Client: The target is an acyl carrier protein from Myxococcota: MTREEFQANIIQYLATQASLPEGWSCGPKENLFDLGVLESFDLPRLVAHIERMLDRRADLKSRRSEVFFTLDTMYEAFVGASKEGSCAP

The starting nanobody, numbered sequentially, is: QVQLQESGGGLVQAGGSLRLSCAASGSTSGITQTGWYRQAPGKEREFVAGIYSGGSTKYADSVKGRFTISRDNAKNTVYLQMNSLKPEDTAVYYCAVISYTRDPYYPSDNLVSIYWGQGTQVTVSS

Predicted complex (target, then binder):
């Protein structure tokens, strides 16, 4: 799944869940919590959605909820994480 | 490796009360948040109430003043006291947790995991 496909799917999900206007979008580095479209108790449903979209379980590498701050950080954590093992056993 | 079991659901008349329990077992020390969610037939799953490991709580507007979330750390159990129930509260209620554990191979990293229970039915008759 490309970055653009992943991020477009998340935008549609957030717009539906937060009842945002048709055509709503955001930039890939905008903080979703600051925009008010995401909060921490949204995360279990968001992760379930992403795992269904990717058809796989996700183990996230994060010290905090920062994985979910932006469309870019989510892409890197959920899609890019499979590439991080190229340097470690 | 966290298992969640909801209980306490049932049939109750409008204006009545129920207390739901979410009992956690397994590797529970990493749990930072526990939330209650509900799903009515034909609708999306929605947030109801949540509690942080530090004790702070959060409620959906539709349940404020009627529902209270609490935690018993000794039993690894989170409760949802539901008072003044309305027919629109009819749904399957799920608990979910967010858990953080240290990655043993990359010690500066945490693994974030989400676990859901199987749900308990709440039916409020008019």
């Amino acid at each position: 799944m490309t970055r653009e496909e992943f991020q477009a799917n998340i935008i549609q999900y957030l717009a539906t869940q937060a009842s945002l206007p048709e055509g709503w979008s955001c930039g890939p580095k905008e903080n979703l919590f600051d925009l008010g479209v995401l909060e921490s108790f949204d995360l279990p449903r968001l992760v379930a959605h992403i795992e269904r979209m990717l058809d796989r379980r996700a183990d996230l590498k994060s010290r905090r909820s920062e994985v979910f701050f932006t469309l870019d950080t989510m892409y890197e954590a959920f899609v890019g994480a499979s590439k991080e093992g190229s340097c470690a056993p | 490796q966290v298992q969640l079991q909801e209980s306490g659901g049932g049939l109750v008349q409008a204006g009545g009360s129920l207390r739901l329990s979410c009992a956690a077992s397994g590797s529970t020390s990493g749990i930072t948040q526990t939330g209650w969610y509900r799903q009515a037939p034909g609708k999306e799953r929605e947030f109801v109430a949540g509690i942080y490991s530090g004790g702070s709580t959060k409620y959906a507007d539709s349940v404020k003043g009627r529902f209270t979330i609490s935690r018993d750390n000794a039993k690894n159990t989170v409760y949802l006291q539901m008072n003044s129930l309305k027919p629109e509260d009819t749904a399957v209620y799920y608990c979910a947790v967010i858990s953080y554990t240290r990655d043993p191979y990359y010690p500066s990293d945490n693994l974030v995991s989400i676990y859901w229970g199987q749900g308990t039915q709440v039916t409020v008759s008019s």

Consultant: Every structure and outcome here is computed, and none rests on measurement.

Client: The first mutant combines G35S, A96V and D103G. Binder G35 grazes target F41, A96 rests on target P44, and D103 has no lasting contact. Does the fit improve?

Consultant: No, predicted binding worsens sharply, and no reliable complex emerges. Larger side chains may crowd F41 and P44, though the three effects cannot be separated.

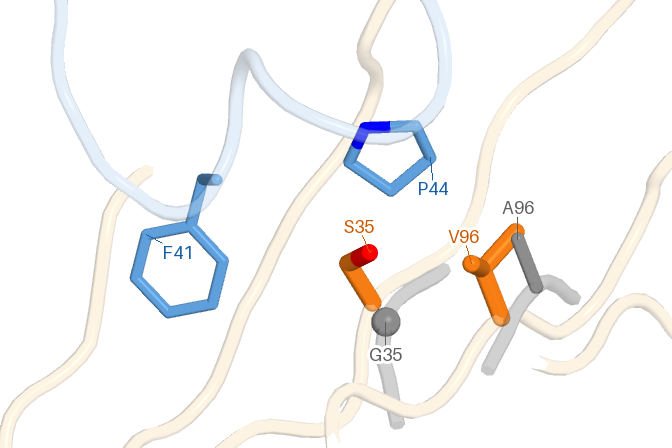
A96V and G35S near target F41 and P44, with old side chains gray, new ones orange and target residues blue. In every panel, a dashed line is a polar contact in that particular model; some don't hold up in repeat predictions, and the text doesn't count them.

Client: Binder Y52 lies against target F41, and K58 forms a salt bridge with target E39. What happens to affinity with Y52F, K58N and A96G?

Consultant: Predicted affinity falls steeply. F52 still meets F41, as does N58, but the salt bridge becomes a hydrogen bond and G96 loses P44. Giving up both a charge pair and a nonpolar contact probably hurts.

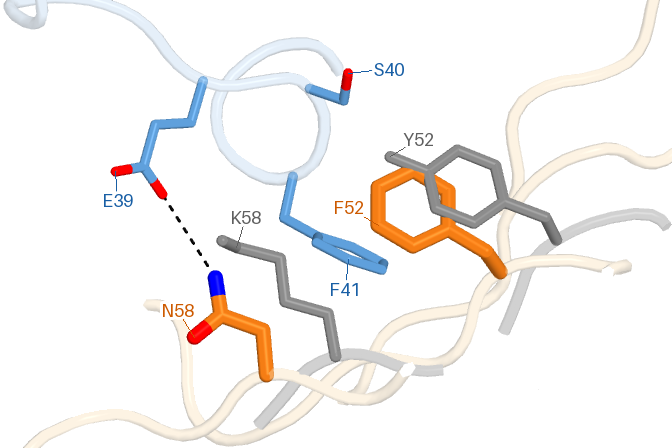
K58N and Y52F with target E39, S40 and F41.

Client: Binder G50 skims target F41, and I98 sits on P44. Might a G50M, I98W mutant bind more poorly?

Consultant: Yes, much poorer binding is expected, with no dependable placement on the target. These bulky residues may fill the space that F41 and P44 need.

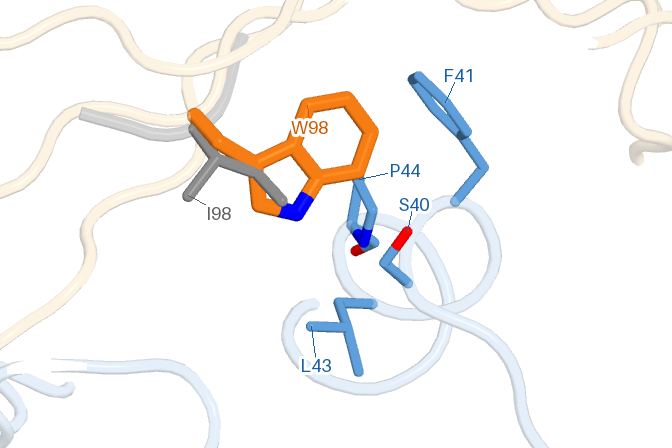
I98W laid onto the earlier design's pose, with target S40, F41, L43 and P44.

Client: Does a G35I, Y52E, D103E mutant retain less affinity than the baseline? G35 and Y52 both border target F41, while D103 is free.

Consultant: Yes, it is predicted to retain less. I35 reaches F41 and P44, and E52 still touches F41, but binder Q33 loses its hydrogen bond to target S40. The added packing may come at the expense of polar alignment.

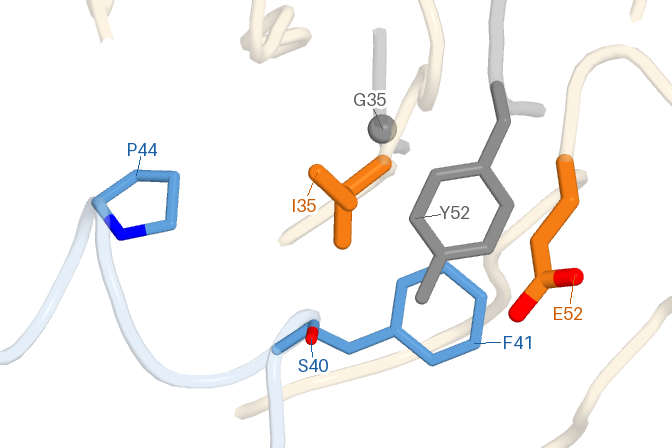
Y52E and G35I with target S40, F41 and P44.

Client: Is binding worse or better with Q33E, Y52G and S113L? Q33 bonds to target S40 and, like Y52, touches F41; S113 has no steady partner.

Consultant: Neither; predicted binding is about unchanged. E33 keeps F41 but loses S40, G52 hardly reaches F41, and L113 stays free. A new backbone hydrogen bond between binder N110 and target S65 may compensate.

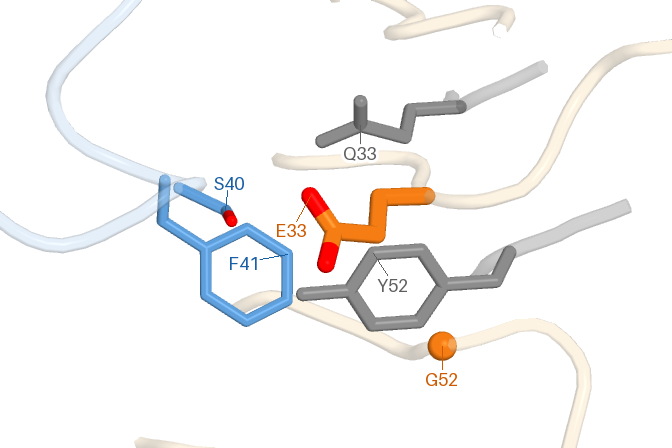
Q33E and Y52G with target S40 and F41.

Client: Binder G50 and I51 brush target F41, and L111 brushes target K61. Do G50Q, I51L and L111W make binding tighter or looser?

Consultant: Looser, by prediction. Q50 presses on F41 and W111 on K61, while L51 makes no contact. However, binder Q33 and Y52 lose their packing on F41, and the K58 salt bridge breaks. Q50 may displace the target from its established partners.

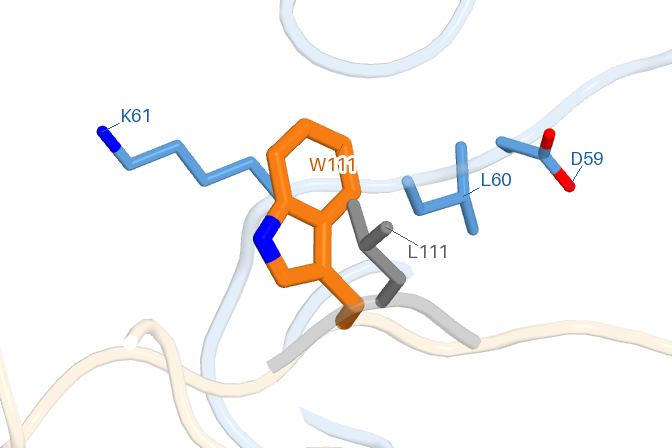
L111W with target D59, L60 and K61.

Client: Binder T101 and Y106, in CDR3, have no stable target contacts. Do T101Y and Y106T improve complementarity?

Consultant: No, predicted binding is essentially unchanged. Neither replacement engages the target, which probably explains it.

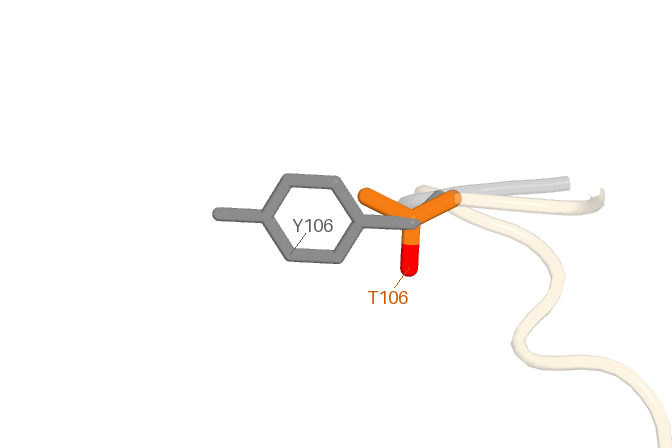
Y106T, with the old binder laid onto the new pose and no target residue close enough to draw.

Client: Binder Y100 lightly touches target S65, and N110 target R63. What happens to affinity with Y100F and N110Y?

Consultant: Predicted affinity holds steady. F100 settles against S65, while Y110 only skirts target S62, R63 and R64. Such contacts with a polar loop seem to add little.

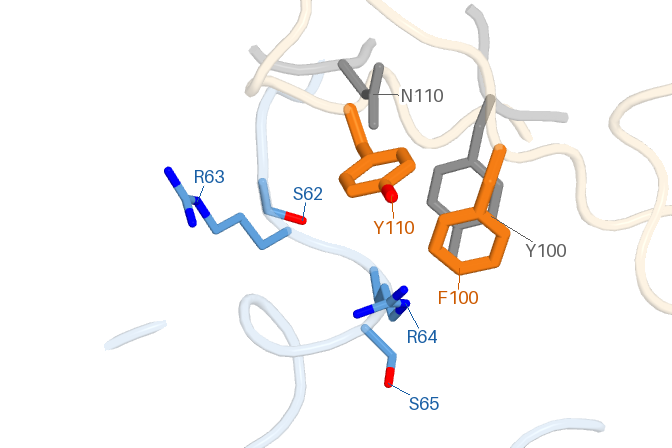
N110Y and Y100F with target S62, R63, R64 and S65.

Client: Might I51V with Y106N bind more poorly? I51 just reaches target F41, and Y106 has no partner.

Consultant: No, binding should be similar in the model. V51 remains marginal and N106 stays free, so neither appears to bear much load.

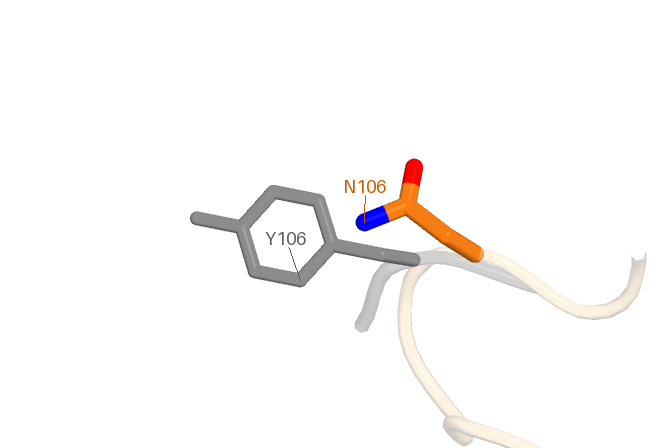
Y106N, with the old binder laid onto the new pose and no target residue within drawing range.

Client: Does a Q33N, Y106G mutant retain less affinity? Q33, in CDR1, contacts target S40 and F41, whereas Y106 is unengaged.

Consultant: No, it is predicted to hold more, and it becomes the baseline. N33 keeps both contacts and G106 makes none. Binder Y52 gains a hydrogen bond to target E39, Y100 gains one to S40, and I98 reaches F41, although binder Y37 loses P44. The shorter amide may let the target seat closer, but a more flexible CDR3 could also contribute.

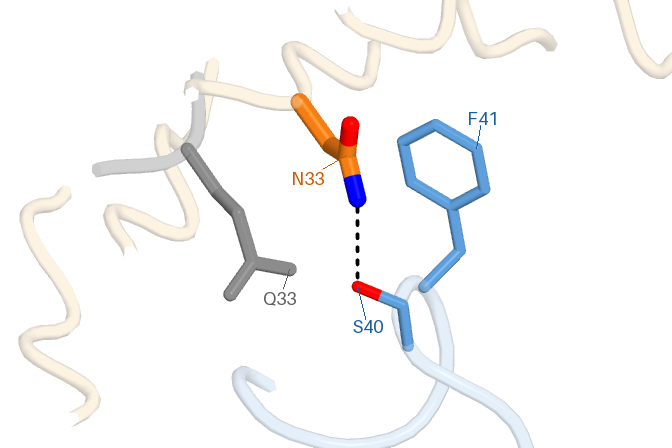
Q33N with target S40 and F41.

Client: Now Y52 and K58 hold target E39, and Y100 bonds to S40. Is binding worse or better with Y52F, K58R and Y100G?

Consultant: Far worse, as modelled. R58 keeps the salt bridge, but F52 and G100 lack the hydroxyls for those hydrogen bonds. Binder N33 also loses S40, and A96 loses P44. New contacts, including binder T101 with S40, apparently cannot replace that network.

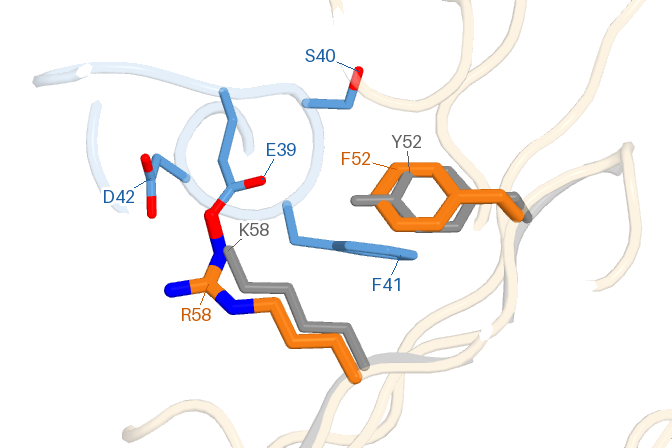
Y52F and K58R with target E39, S40, F41 and D42.

Client: I98 lies against target F41 and P44, and S113 now hydrogen-bonds to target S62 and the K61 backbone. Do I98V and S113T tighten or loosen binding?

Consultant: Neither; the mutant is predicted to bind about as well. V98 keeps P44 and T113 keeps S62, though their other contacts go, as does binder V112's packing on R63. Preserving a branched nonpolar group and a hydroxyl seems sufficient.

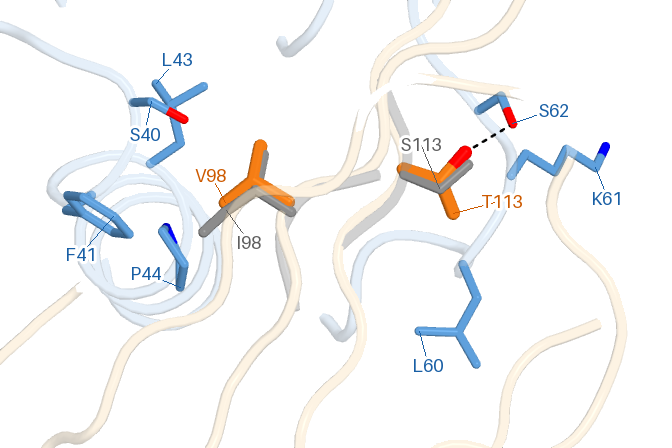
I98V and S113T with target S40, F41, L43, P44, L60, K61 and S62.

Client: Binder I114 covers target L43, P44 and V47. Does I114K, together with I98V and S113D at those same two positions, improve the fit?

Consultant: No, predicted binding worsens greatly, leaving no trustworthy pose. I98V is tolerated in the previous mutant, so the new charges are likelier causes, particularly a lysine facing that hydrophobic patch.

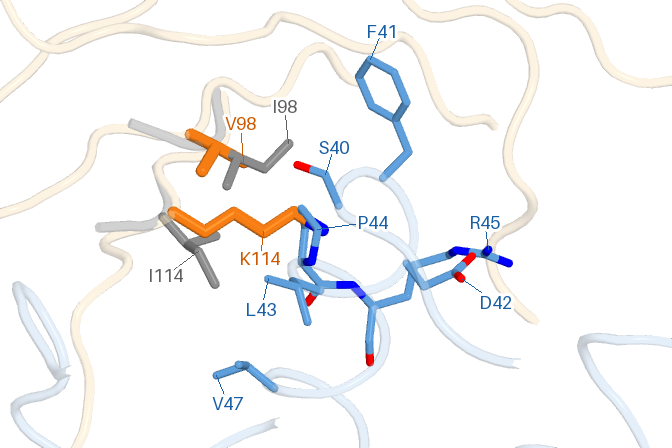
I114K and I98V laid onto the earlier design's pose, with target S40 through R45 and V47.

Client: G35 grazes target F41, Y52 holds E39 and F41, and P107 grazes target R64. What happens to affinity with G35S, Y52F and P107E?

Consultant: Predicted affinity drops heavily, and the arrangement of the complex is uncertain. Removing the hydroxyl that bonds to E39 may contribute, but G35S also appears in another mutant without a reliable pose.

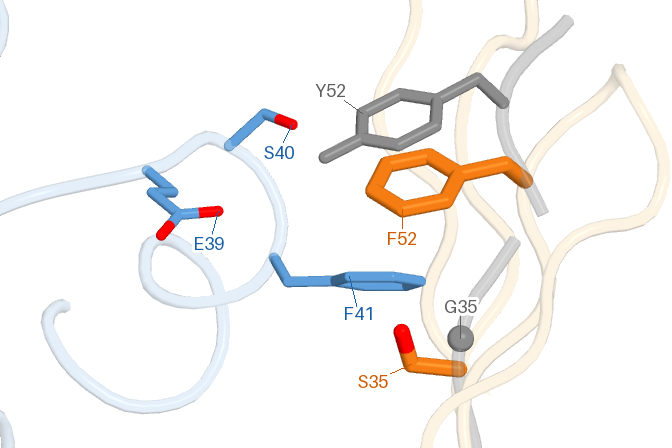
Y52F and G35S with target E39, S40 and F41.

Client: D103 now brushes target R64, while S113 bonds to K61 and S62. Might D103P with S113R bind more poorly?

Consultant: Yes, poorer binding is expected. Neither new residue holds the target. Arginine may be too long for serine's hydrogen bonds and unwelcome near the basic K61 and R63; proline could also reshape CDR3.

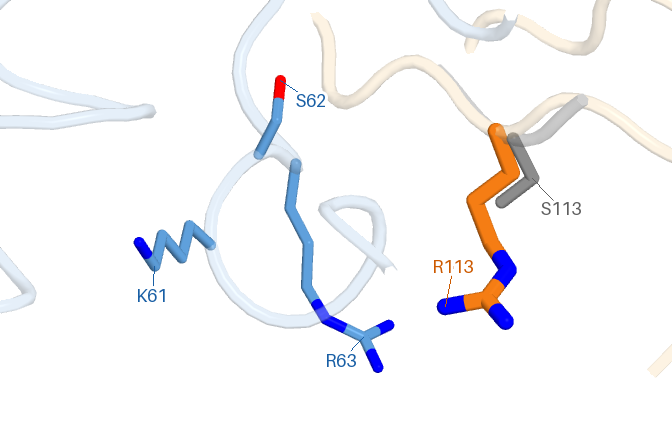
S113R with target K61, S62 and R63.

Client: Does a G50L, K58R, Y100A mutant retain less affinity? The original residues respectively skim target F41, pair with E39 and bond to S40.

Consultant: Yes, far less is predicted, with no convincing complex. Arginine at 58 can keep the salt bridge, so crowding at 50 and the missing tyrosine at 100 are more plausible causes.

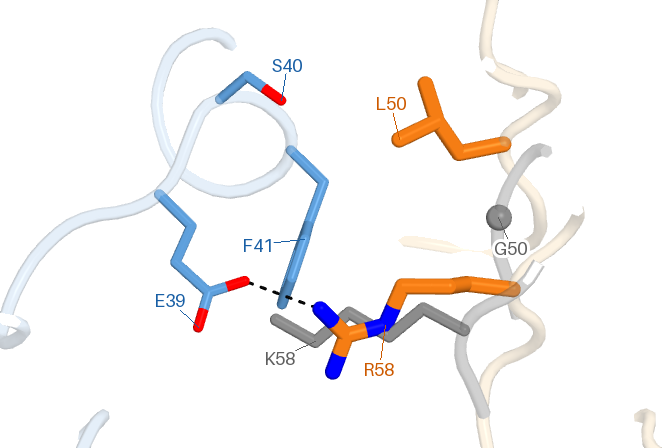
K58R and G50L with target E39, S40 and F41.

Client: Binder V112 shares a backbone hydrogen bond with target R63 and nestles against R63 and F68, next to S113's bonds with K61 and S62. Is binding worse or better with V112A and S113T?

Consultant: Much worse, in the prediction. A112 keeps the backbone bond but trades its packing for target S65, and T113 makes no hydrogen bonds. Since S113T is tolerated alongside I98V, the smaller side chain at 112 probably loosens this stretch.

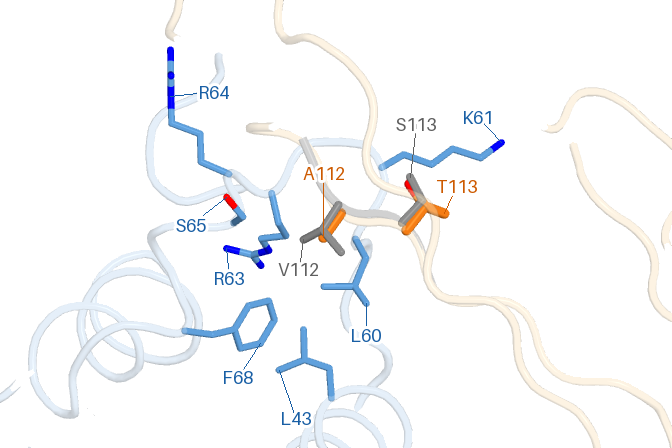
V112A and S113T with target L43, L60, K61, R63, R64, S65 and F68.

Client: G50 borders target F41, Y52 holds E39 and F41, and A96 meets P44. Do G50T, Y52F and A96V give tighter or looser binding?

Consultant: Far looser binding is predicted. T50 contacts F41 and V96 keeps P44, but F52 loses E39 and scarcely meets F41. Binder N33 also loses F41, and Y100 loses S40. Extra bulk may again unseat the target.

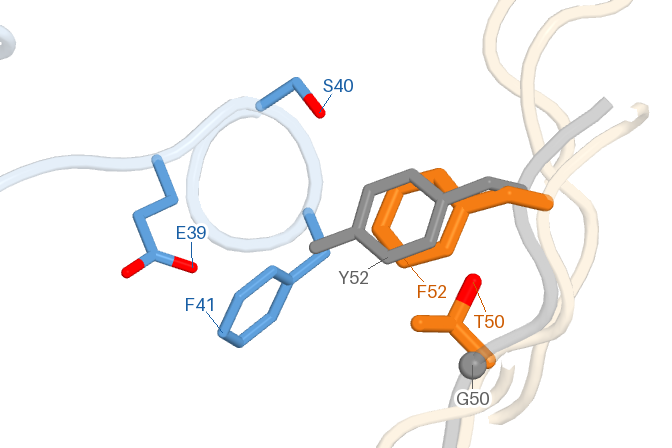
Y52F and G50T with target E39, S40 and F41.

Client: Binder Y105 and G106 lack steady contacts, and P107 brushes target R64. Do Y105K, G106Y and P107D improve complementarity?

Consultant: Yes, predicted binding improves, making this the baseline. The restored Y106 lies against R64, while K105 and D107 have no steady partners. The starting design's Y106 makes no such contact, so its new neighbors may reposition it, though no single substitution can take the credit.

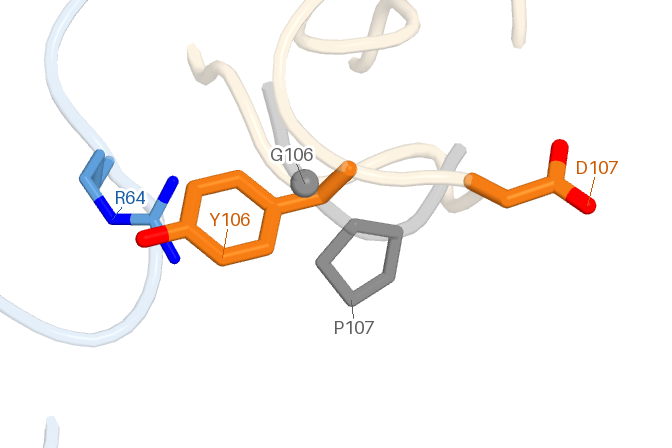
G106Y and P107D with target R64.

Client: Which design is best overall?

Consultant: This one, which carries Q33N, Y105K and P107D relative to the start. It is predicted to bind far better, with a confidently modelled interface: QVQLQESGGGLVQAGGSLRLSCAASGSTSGITNTGWYRQAPGKEREFVAGIYSGGSTKYADSVKGRFTISRDNAKNTVYLQMNSLKPEDTAVYYCAVISYTRDPKYDSDNLVSIYWGQGTQVTVSS

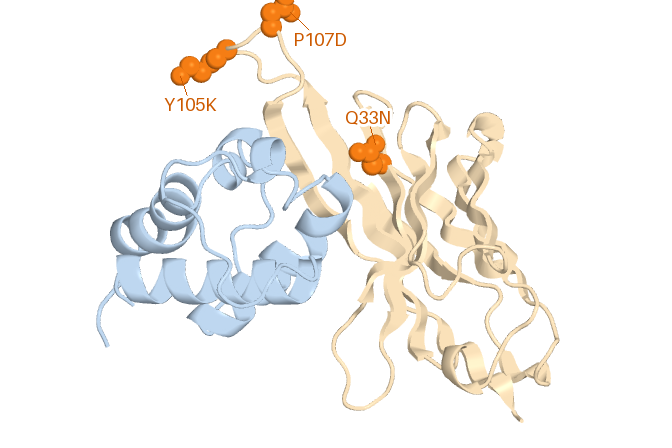
The whole final complex, with the target pale blue, the binder pale orange and side chains that differ from the start as orange spheres.

Client: What does this target want from a binder?

Consultant: The predictions favor a snug, largely nonpolar seat for target F41 and P44. Binder F47, Y52 and I98 surround F41, with Y37 bonding to its backbone, while A96, I98 and W116 meet P44. A hydrophobic I114 extends the cover to target L43 and V47.

Around that seat, they favor N33 and Y100 hydrogen-bonding to target S40, with Y52's hydroxyl and a positive charge at 58 holding target E39. Further along, binder N110 and V112 make backbone bonds to target S65 and R63, and Y106 and L111 lie against R64. Valine appears preferable to alanine at 112.

They disfavor enlarging G35 or G50, replacing A96, putting a bulky ring at 98, removing Y52's hydroxyl once it reaches E39, and adding charge at 113 or 114. Each of these warnings rests on combined substitutions, so it describes a trend and does not isolate a cause.